The starting design was a 124-residue nanobody modelled against the bacterial small ribosomal subunit protein bS16, which it met with all three CDR loops.

Target sequence: MAVKIRLTRMGAKKAPFYRIVATDSRKARDGMYIEQIGYYDPTKEPALVNIDAEIAKKWLNNGAQPTETVRNLFKANGIIEK

Starting nanobody: QVQLVESGGGLVQTGDSLRLSCAASGRGVRIYDMGWFRQAPGKERELVAAISGYPIYPYYADFAKGRFTISRDNAKNMLYLRMSSLKPEDTAVYYCAASTRPIRLGSTSGYDYWGQGTQVTVSS

Predicted complex (target, then binder):
């Protein structure tokens, strides 16, 4: 079983807006995810980032692997060390 | 267990507006996303619009863009669909649906709870 923490797009192609989700890597393409960890709107200045730290750390402690983009968001927002 | 009850359907004329409501009740289950679907006789059920709860963020099928507005009130556990510029092809049974996990908002799968439906009929 491989759980990833990834962004999933909610916004239109020219208006990117994302959920941060825990997902089973085998089932991610069916559009159903395990749990929402936060959301991310890069179009804001500064970018809008909302991360539930308790949920994020739970998944990290259970061995979930964030994508590179999510890892960078977690570092910038104090979820993991730089 | 979640129960969904739609209301606000009826018979209207082309060009009219109509507001559908969906009351969600129950305990012990978190609702993530909600949506409105519709099914006309002899056709497959199709997504009209969906909306997330955190943050509140809408998604619309192409035919609904510019004519329909989905909204939700998390404090009251209510989902709404305001439909304007109604056409005969909008005639269908409209269903409220809710998921207990986050889903891709344009998806037609992943909704765990469904209401009984409310009929909307648009005369020419």
């Amino acid at each position: 079983m491989a759980v990833k923490i990834r962004l999933t797009r909610m916004g239109a192609k020219k208006a990117p807006f994302y959920r941060i989700v825990a997902t089973d890597s085998r089932k991610a393409r069916d559009g159903m995810y395990i749990e929402q960890i936060g959301y991310y709107d890069p179009t804001k200045e500064p970018a809008l980032v909302n991360i539930d730290a308790e949920i994020a750390k739970k998944w990290l402690n259970n061995g979930a692997q964030p994508t590179e983009t999510v890892r960078n968001l977690f570092k910038a927002n104090g979820i993991i060390e730089k | 267990q979640v129960q969904l009850v739609e209301s606000g359907g009826g018979l209207v004329q082309t060009g009219d507006s109509l507001r559908l409501s969906c009351a969600a009740s129950g305990r012990g289950v978190r609702i993530y996303d909600m949506g409105w679907f519709r099914q006309a006789p002899g056709k497959e059920r199709e997504l009209v619009a969906a909306i997330s709860g955190y943050p509140i963020y809408p998604y619309y099928a192409d035919f609904a863009k510019g004519r329909f507005t989905i909204s939700r009130d998390n404090a009251k556990n209510m989902l709404y669909l305001r439909m304007s510029s109604l056409k005969p092809e909008d005639t269908a049974v409209y269903y409220c649906a809710a998921s207990t996990r986050p889903i891709r908002l344009g998806s037609t799968s992943g909704y765990d709870y469904w209401g009984q439906g409310t009929q909307v009929t648009v005369s020419s």

Numbering runs sequentially along each chain and follows no antibody scheme. The structures were computed, and every change in binding described here is a prediction rather than a measurement.

In CDR1, D33 formed a salt bridge with target R19. In CDR2, the backbone of Y54 hydrogen-bonded to target Q36, P55 lay against target F17 and Y39, and Y57 covered target M10, G11 and F17. In CDR3, R101 and I103 leaned on target M32, while P102 rested on target R19 and Y33 through Q36. The backbones of P102, I103 and R104 hydrogen-bonded to target Y33, R19 and G31, respectively. Each candidate was built on the baseline, meaning the best design up to that point, and compared with it. Substitutions always refer to the nanobody.

Candidate 1 combined D33S, Y54F and R104M, and predicted binding was far weaker. The model could not place it reliably, so there were no new contacts to inspect. Serine could not supply the negative charge that had paired with target R19, which made it a plausible cause. Positions 54 and 104 had hydrogen-bonded through their backbones, but their new side chains could also have contributed.

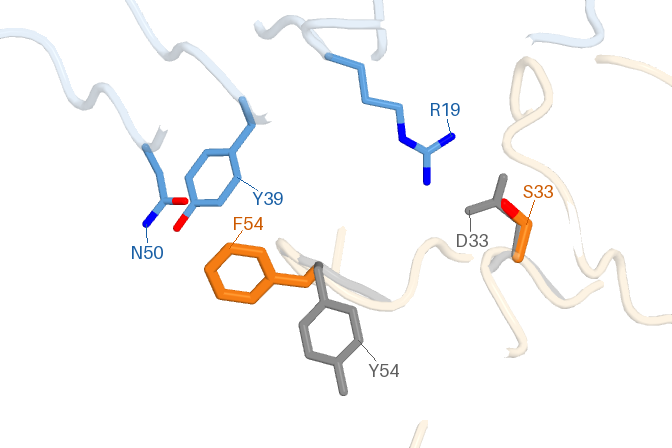
Y54F and D33S, overlaid on the earlier pose near target R19, Y39 and N50, with old side chains gray, new ones orange and target residues blue. Each close-up shows one of several predicted models, with close polar atoms joined by dashes; the description keeps to bonds found in a majority of the models.

Candidate 2 carried S52T in CDR2, which was predicted to be tolerated. Serine had only grazed target M10 and R19. Threonine, with its extra methyl group, settled against R19, while the nanobody's P102 lost contact with that same arginine. The two effects may have cancelled, and the baseline stayed as it was.

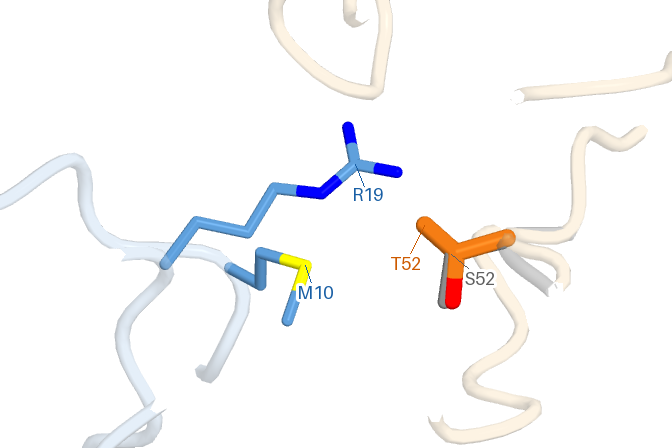
S52T beside target M10 and R19.

With Y54W, candidate 3, the modelled interaction got stronger. Tryptophan kept the backbone hydrogen bond to target Q36 and added packing along the target strand from Q36 through I37 and G38 to Y39. Glycine has no side chain to cover the backbone, so this stretch probably suited a broad, flat indole ring. This became the baseline.

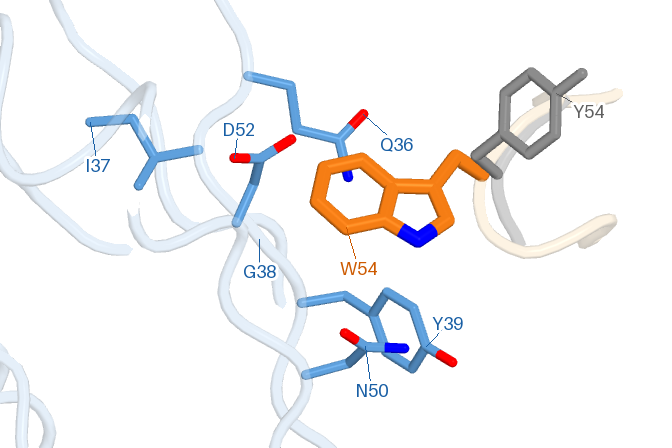
Y54W with target Q36, I37, G38, Y39, N50 and D52.

Candidate 4 introduced S109Y in CDR3 and left predicted binding about the same. Serine had made no consistent contact, whereas tyrosine reached target D30, lying against it and hydrogen-bonding to its backbone. Those contacts brought no evident gain, perhaps because they were at the rim, where water competes well. The substitution was not kept.

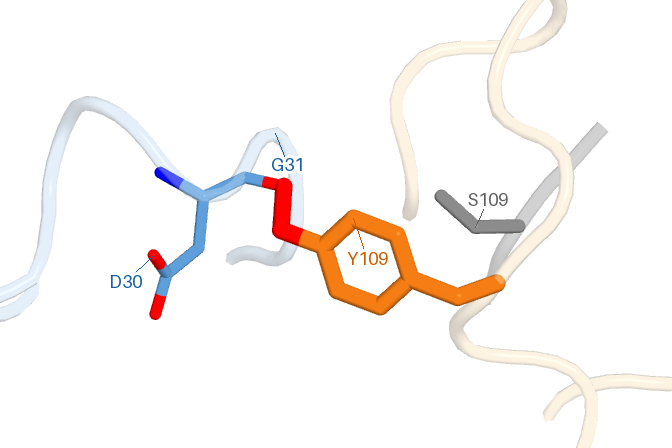
S109Y near target D30 and G31.

Y32H, S52T and G106A together made candidate 5, and were predicted to be damaging. In CDR1, histidine preserved the tyrosine's packing on target Q36 and added a hydrogen bond to it. T52 only brushed target M10 and R19, and A106 lost the glycine's faint contact with target G11. Meanwhile, R104 and L105 picked up packing on target G31 and M10, respectively. These contacts did not explain the decline. Since S52T alone had been tolerated earlier, suspicion fell on the other two substitutions, without separating them.

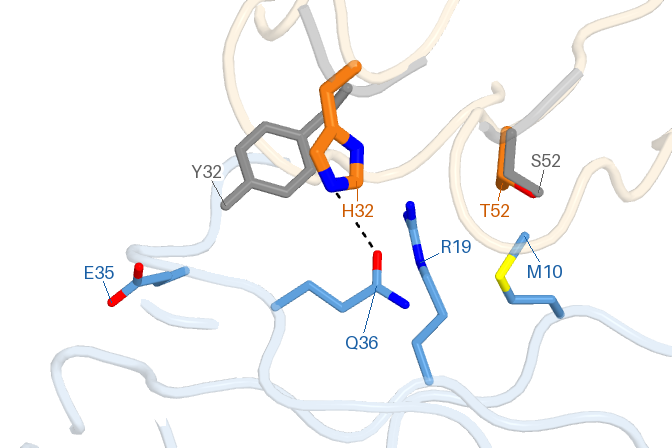
Y32H and S52T with target M10, R19, E35 and Q36.

Candidate 6, I103P, gave weaker predicted binding. The backbone hydrogen bond to target R19 survived, so the contacts offered no clear reason. Proline removes a backbone NH and restricts the chain's angles, and directly after P102 it may have made CDR3 harder to fit to the target.

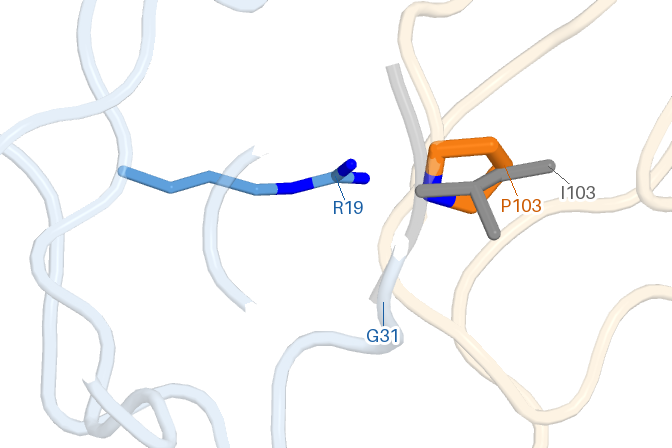
I103P beside target R19 and G31.

For candidate 7, Y57T and R101Y, the modelled interaction got much weaker, and no dependable pose emerged. In the baseline, Y57 had lain on target M10 and F17, while R101 only skimmed target M32, Y33 and I34. Threonine may have been too short to replace a ring against F17, or tyrosine may have fitted poorly where a flexible arginine had been.

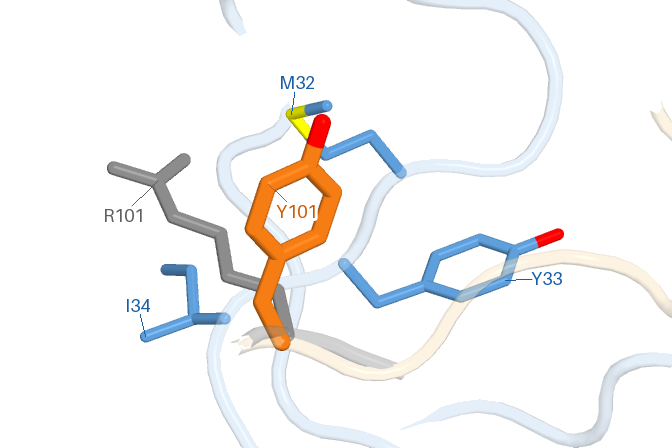
R101Y, overlaid on the earlier pose near target M32, Y33 and I34.

Candidate 8 paired I103Y with R104P and was predicted to be advantageous. Y103 retained the backbone hydrogen bond to target R19 and added packing on target Y33. P104 gave up the arginine's backbone hydrogen bond to target G31 and also settled on Y33. Elsewhere, the nanobody's Y32 gained a hydrogen bond to the backbone of target Q36, and L105 met target M10. Aromatic and proline rings both pack well against tyrosine, which may explain the gain, though neither substitution was tested alone. Both went into the baseline.

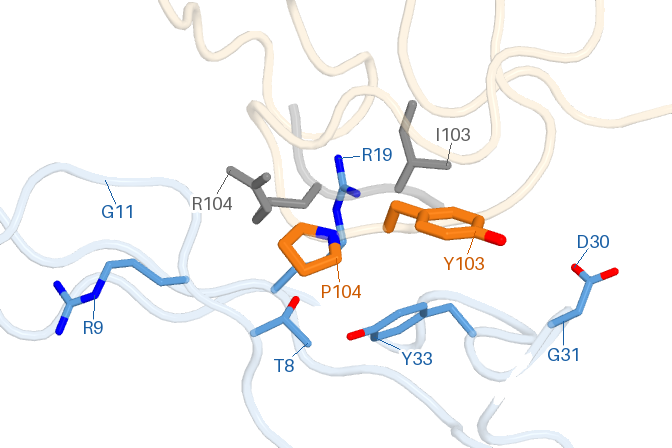
I103Y and R104P among target T8, R9, G11, R19, D30, G31 and Y33.

Candidate 9 made the single substitution S52N, and predicted binding was far weaker, with no trustworthy placement on the target. That was a large effect for a position where serine had made only glancing contact with target M10 and R19. Given that threonine had been tolerated, a reasonable inference was that the space accepted a small hydroxyl side chain but not a longer, more polar amide.

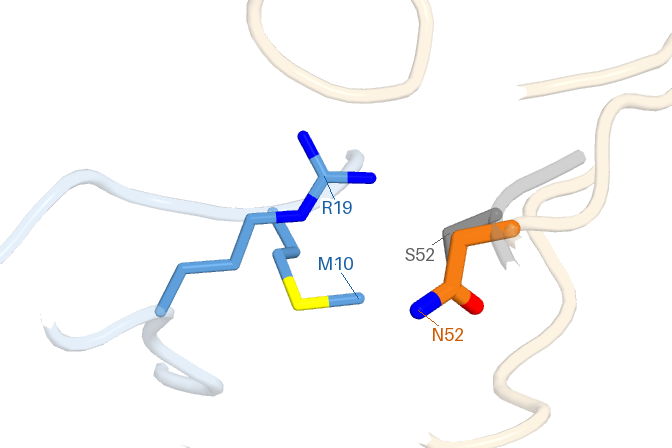
S52N beside target M10 and R19.

P102K, in candidate 10, was predicted to be severely damaging. Proline had nestled against target V21 and Y33 through Q36. Lysine still touched Y33 and I34 and hydrogen-bonded to their backbones, but it lost V21, E35 and Q36, and the pose shifted. The nanobody's Y32 left target Q36 and Y103 left target Y33, while P55 and Y59 found new contacts on the target's M10 to A12 loop. The compact proline probably both filled this spot and held CDR3 in shape, which a long, charged side chain could not do.

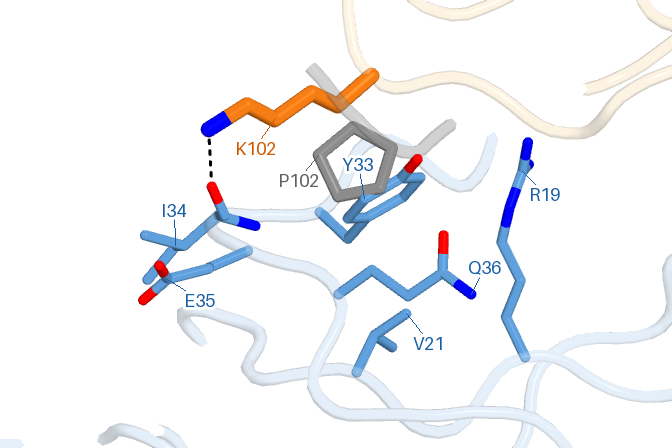
P102K with target R19, V21 and Y33 through Q36.

Candidate 11 brought together R30K, D33G and Y57H, and the modelled interaction got much weaker. Its placement was too uncertain to read. Beforehand, R30 in CDR1 had made only light contact with target Q36 and I55, and Y57 had covered target M10, G11 and F17. Glycine at 33 removed the salt bridge to target R19, an obvious suspect, although the other substitutions could not be cleared.

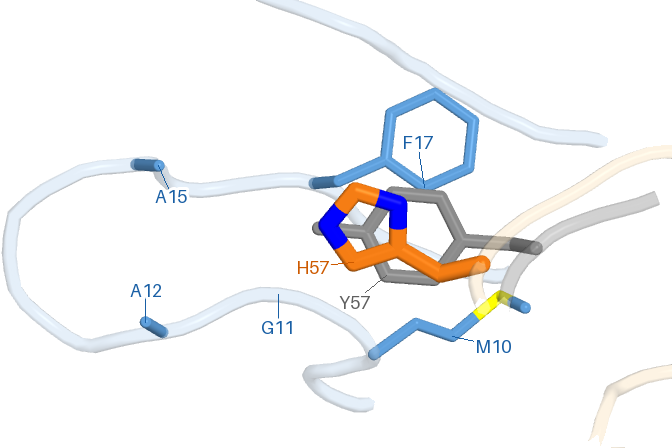
Y57H, overlaid on the earlier pose near target M10, G11, A12, A15 and F17.

Predicted binding was far weaker for candidate 12, which carried D33F, P55L and P104A and yielded no reliable pose. Phenylalanine put an uncharged ring where the partner of target R19 had been. The other substitutions replaced prolines that had rested on target aromatics, P55 on F17 and Y39 and P104 on Y33. Lost charge pairing, altered packing and looser loops could all have played a part.

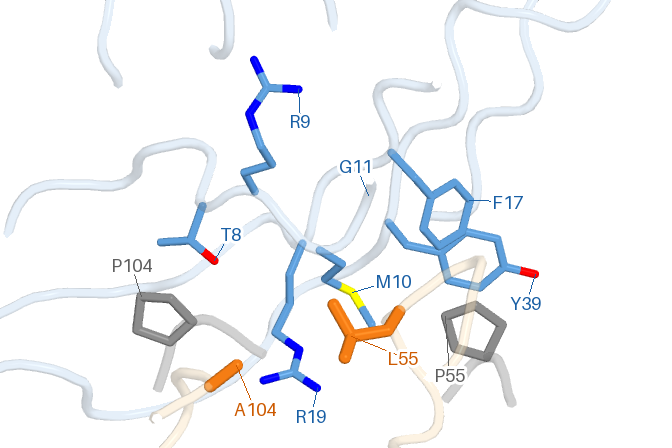
P55L and P104A, overlaid on the earlier pose near target T8 through G11, F17, R19 and Y39.

Candidate 13 combined S52T, Y57H and S109Y, and predicted binding was stronger. T52 remained in light contact with target M10 and R19. H57 stayed on target F17 but let go of M10 and G11, and the nanobody's Y59 now lay on F17 and hydrogen-bonded to the backbone of M10. Y109 reached target R29, where its ring could lie along the arginine, and the nanobody's R30 gained a hydrogen bond to the backbone of target Q36.

The smaller ring at 57 may have made room for Y59. However, although S52T and S109Y had each been neutral on earlier baselines, Y57H was never tested alone, so the credit belonged to the combination. All three were carried forward. The result also suggested that histidine had not been the main problem in candidate 11.

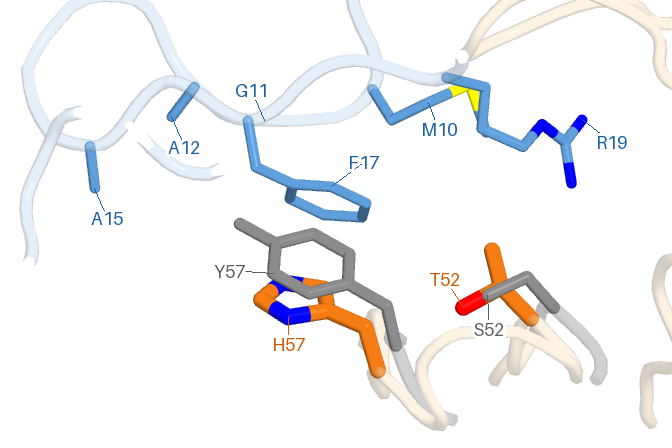
Y57H and S52T with target M10, G11, A12, A15, F17 and R19.

With T52F, W54L and Y103M in candidate 14, the modelled interaction got far weaker and the pose could not be resolved. W54 had spanned target Q36 through Y39 as well as N50 and D52, a surface leucine was unlikely to cover. Methionine replaced a tyrosine that, in this baseline, lay on target D30 and hydrogen-bonded to its backbone. Phenylalanine at 52 may also have crowded the space by target M10 and R19.

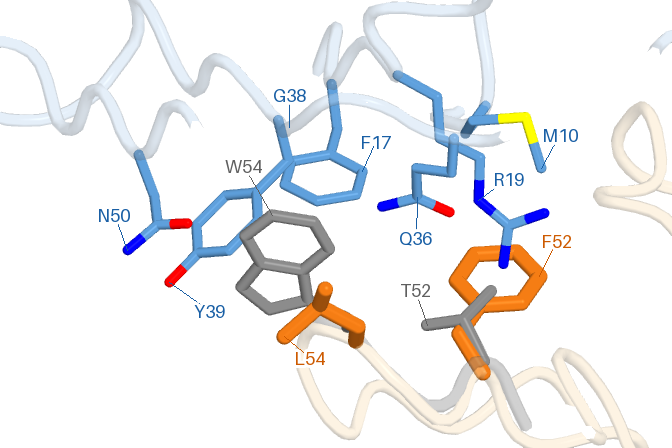
W54L and T52F with target M10, F17, R19, Q36, G38, Y39 and N50.

Candidate 15, with D33M, P102L and Y109R, was predicted to be heavily damaging, and the model found no convincing way to seat it. It lacked both the acid facing target R19 and the proline against target V21 and Y33 through Q36. It also put a positive charge where tyrosine had touched target R29, which could have been repulsive. Their separate effects remained unknown.

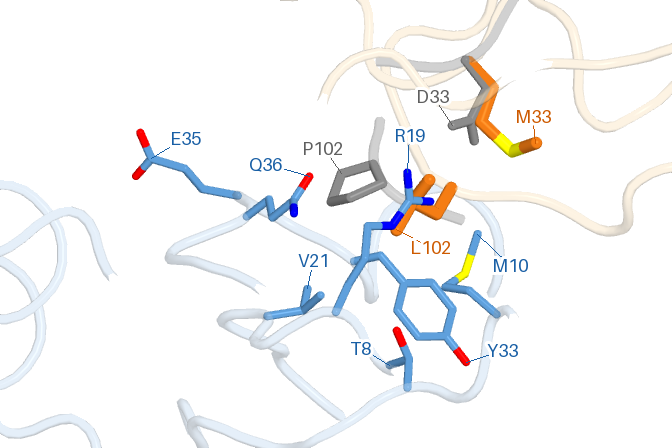
P102L and D33M, overlaid on the earlier pose near target T8, M10, R19, V21, Y33, E35 and Q36.

Y59N, R101D and P104M, in candidate 16, made predicted binding much weaker, again without an interpretable pose. Asparagine was probably too short to reproduce the reach of Y59 to target M10 and F17. R101 had by now been touching target G31 and hydrogen-bonding to the backbone of target D30, so aspartate brought a negative charge near an acidic residue. Methionine removed the proline ring from target Y33. Any of these might have mattered.

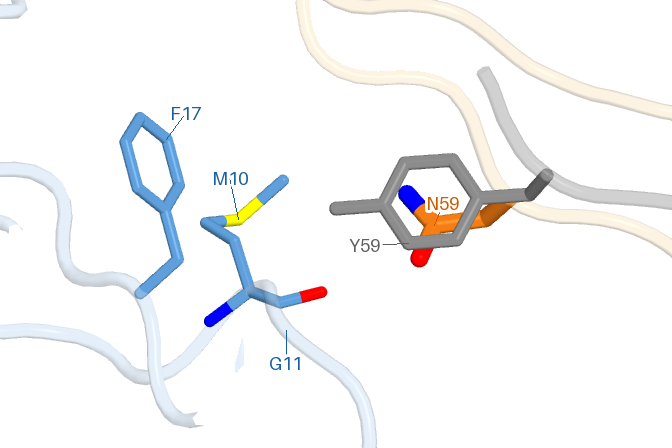
Y59N with target M10, G11 and F17.

Candidate 17 carried P55V, Y59F and Y109I, and the modelled interaction got much weaker, leaving its position on the target uncertain. Phenylalanine kept the ring at 59 but lacked the hydroxyl that presumably bonded to the backbone of target M10. Valine replaced the proline against target F17 and Y39, and isoleucine replaced the ring on target R29. The loss could not be assigned to one substitution.

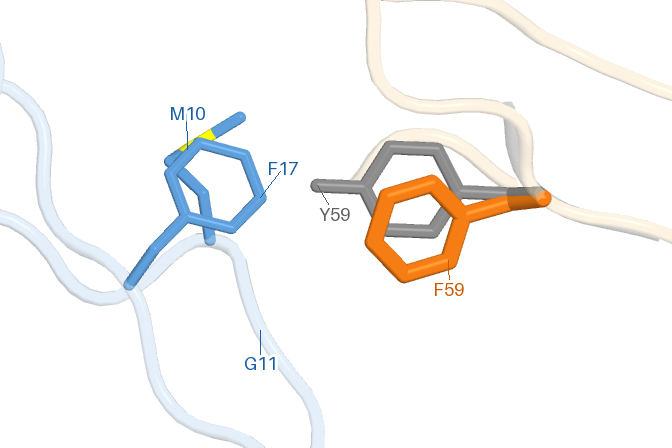
Y59F, overlaid on the earlier pose near target M10, G11 and F17.

The best design overall was candidate 13, carrying S52T, Y54W, Y57H, I103Y, R104P and S109Y. Its predicted binding was far stronger than that of the start, and its interface was modelled with confidence.

Final nanobody: QVQLVESGGGLVQTGDSLRLSCAASGRGVRIYDMGWFRQAPGKERELVAAITGWPIHPYYADFAKGRFTISRDNAKNMLYLRMSSLKPEDTAVYYCAASTRPYPLGSTYGYDYWGQGTQVTVSS

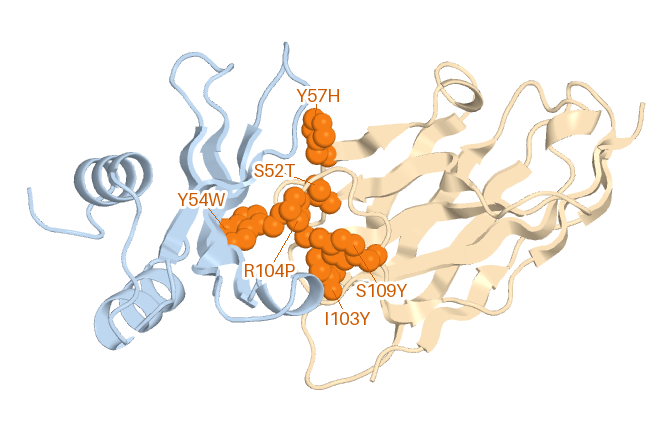
The whole final complex, with the target pale blue, the nanobody pale orange and the side chains that differ from the start as orange spheres.

For this target, the predictions favored a broad aromatic at nanobody position 54, lying along target Q36 to Y39, and a proline at 102, against target V21 and Y33 to Q36. Position 52 did best with serine or threonine. Single substitutions supported these preferences. The predictions also favored an acid at 33 facing target R19: every candidate without it fared far worse, though each had other substitutions too.

With evidence only from combinations, the predictions favored tyrosine at 103 and proline at 104 near target D30 and Y33. They likewise favored proline at 55, histidine at 57 and tyrosine at 59 around target F17, with Y59 reaching the backbone of M10. Tyrosine at 109 fitted beside target R29 but showed no benefit alone. The clearest things to avoid were asparagine at 52, lysine at 102 and proline at 103, and removing the salt bridge or shrinking the ring at 54 looked risky as well.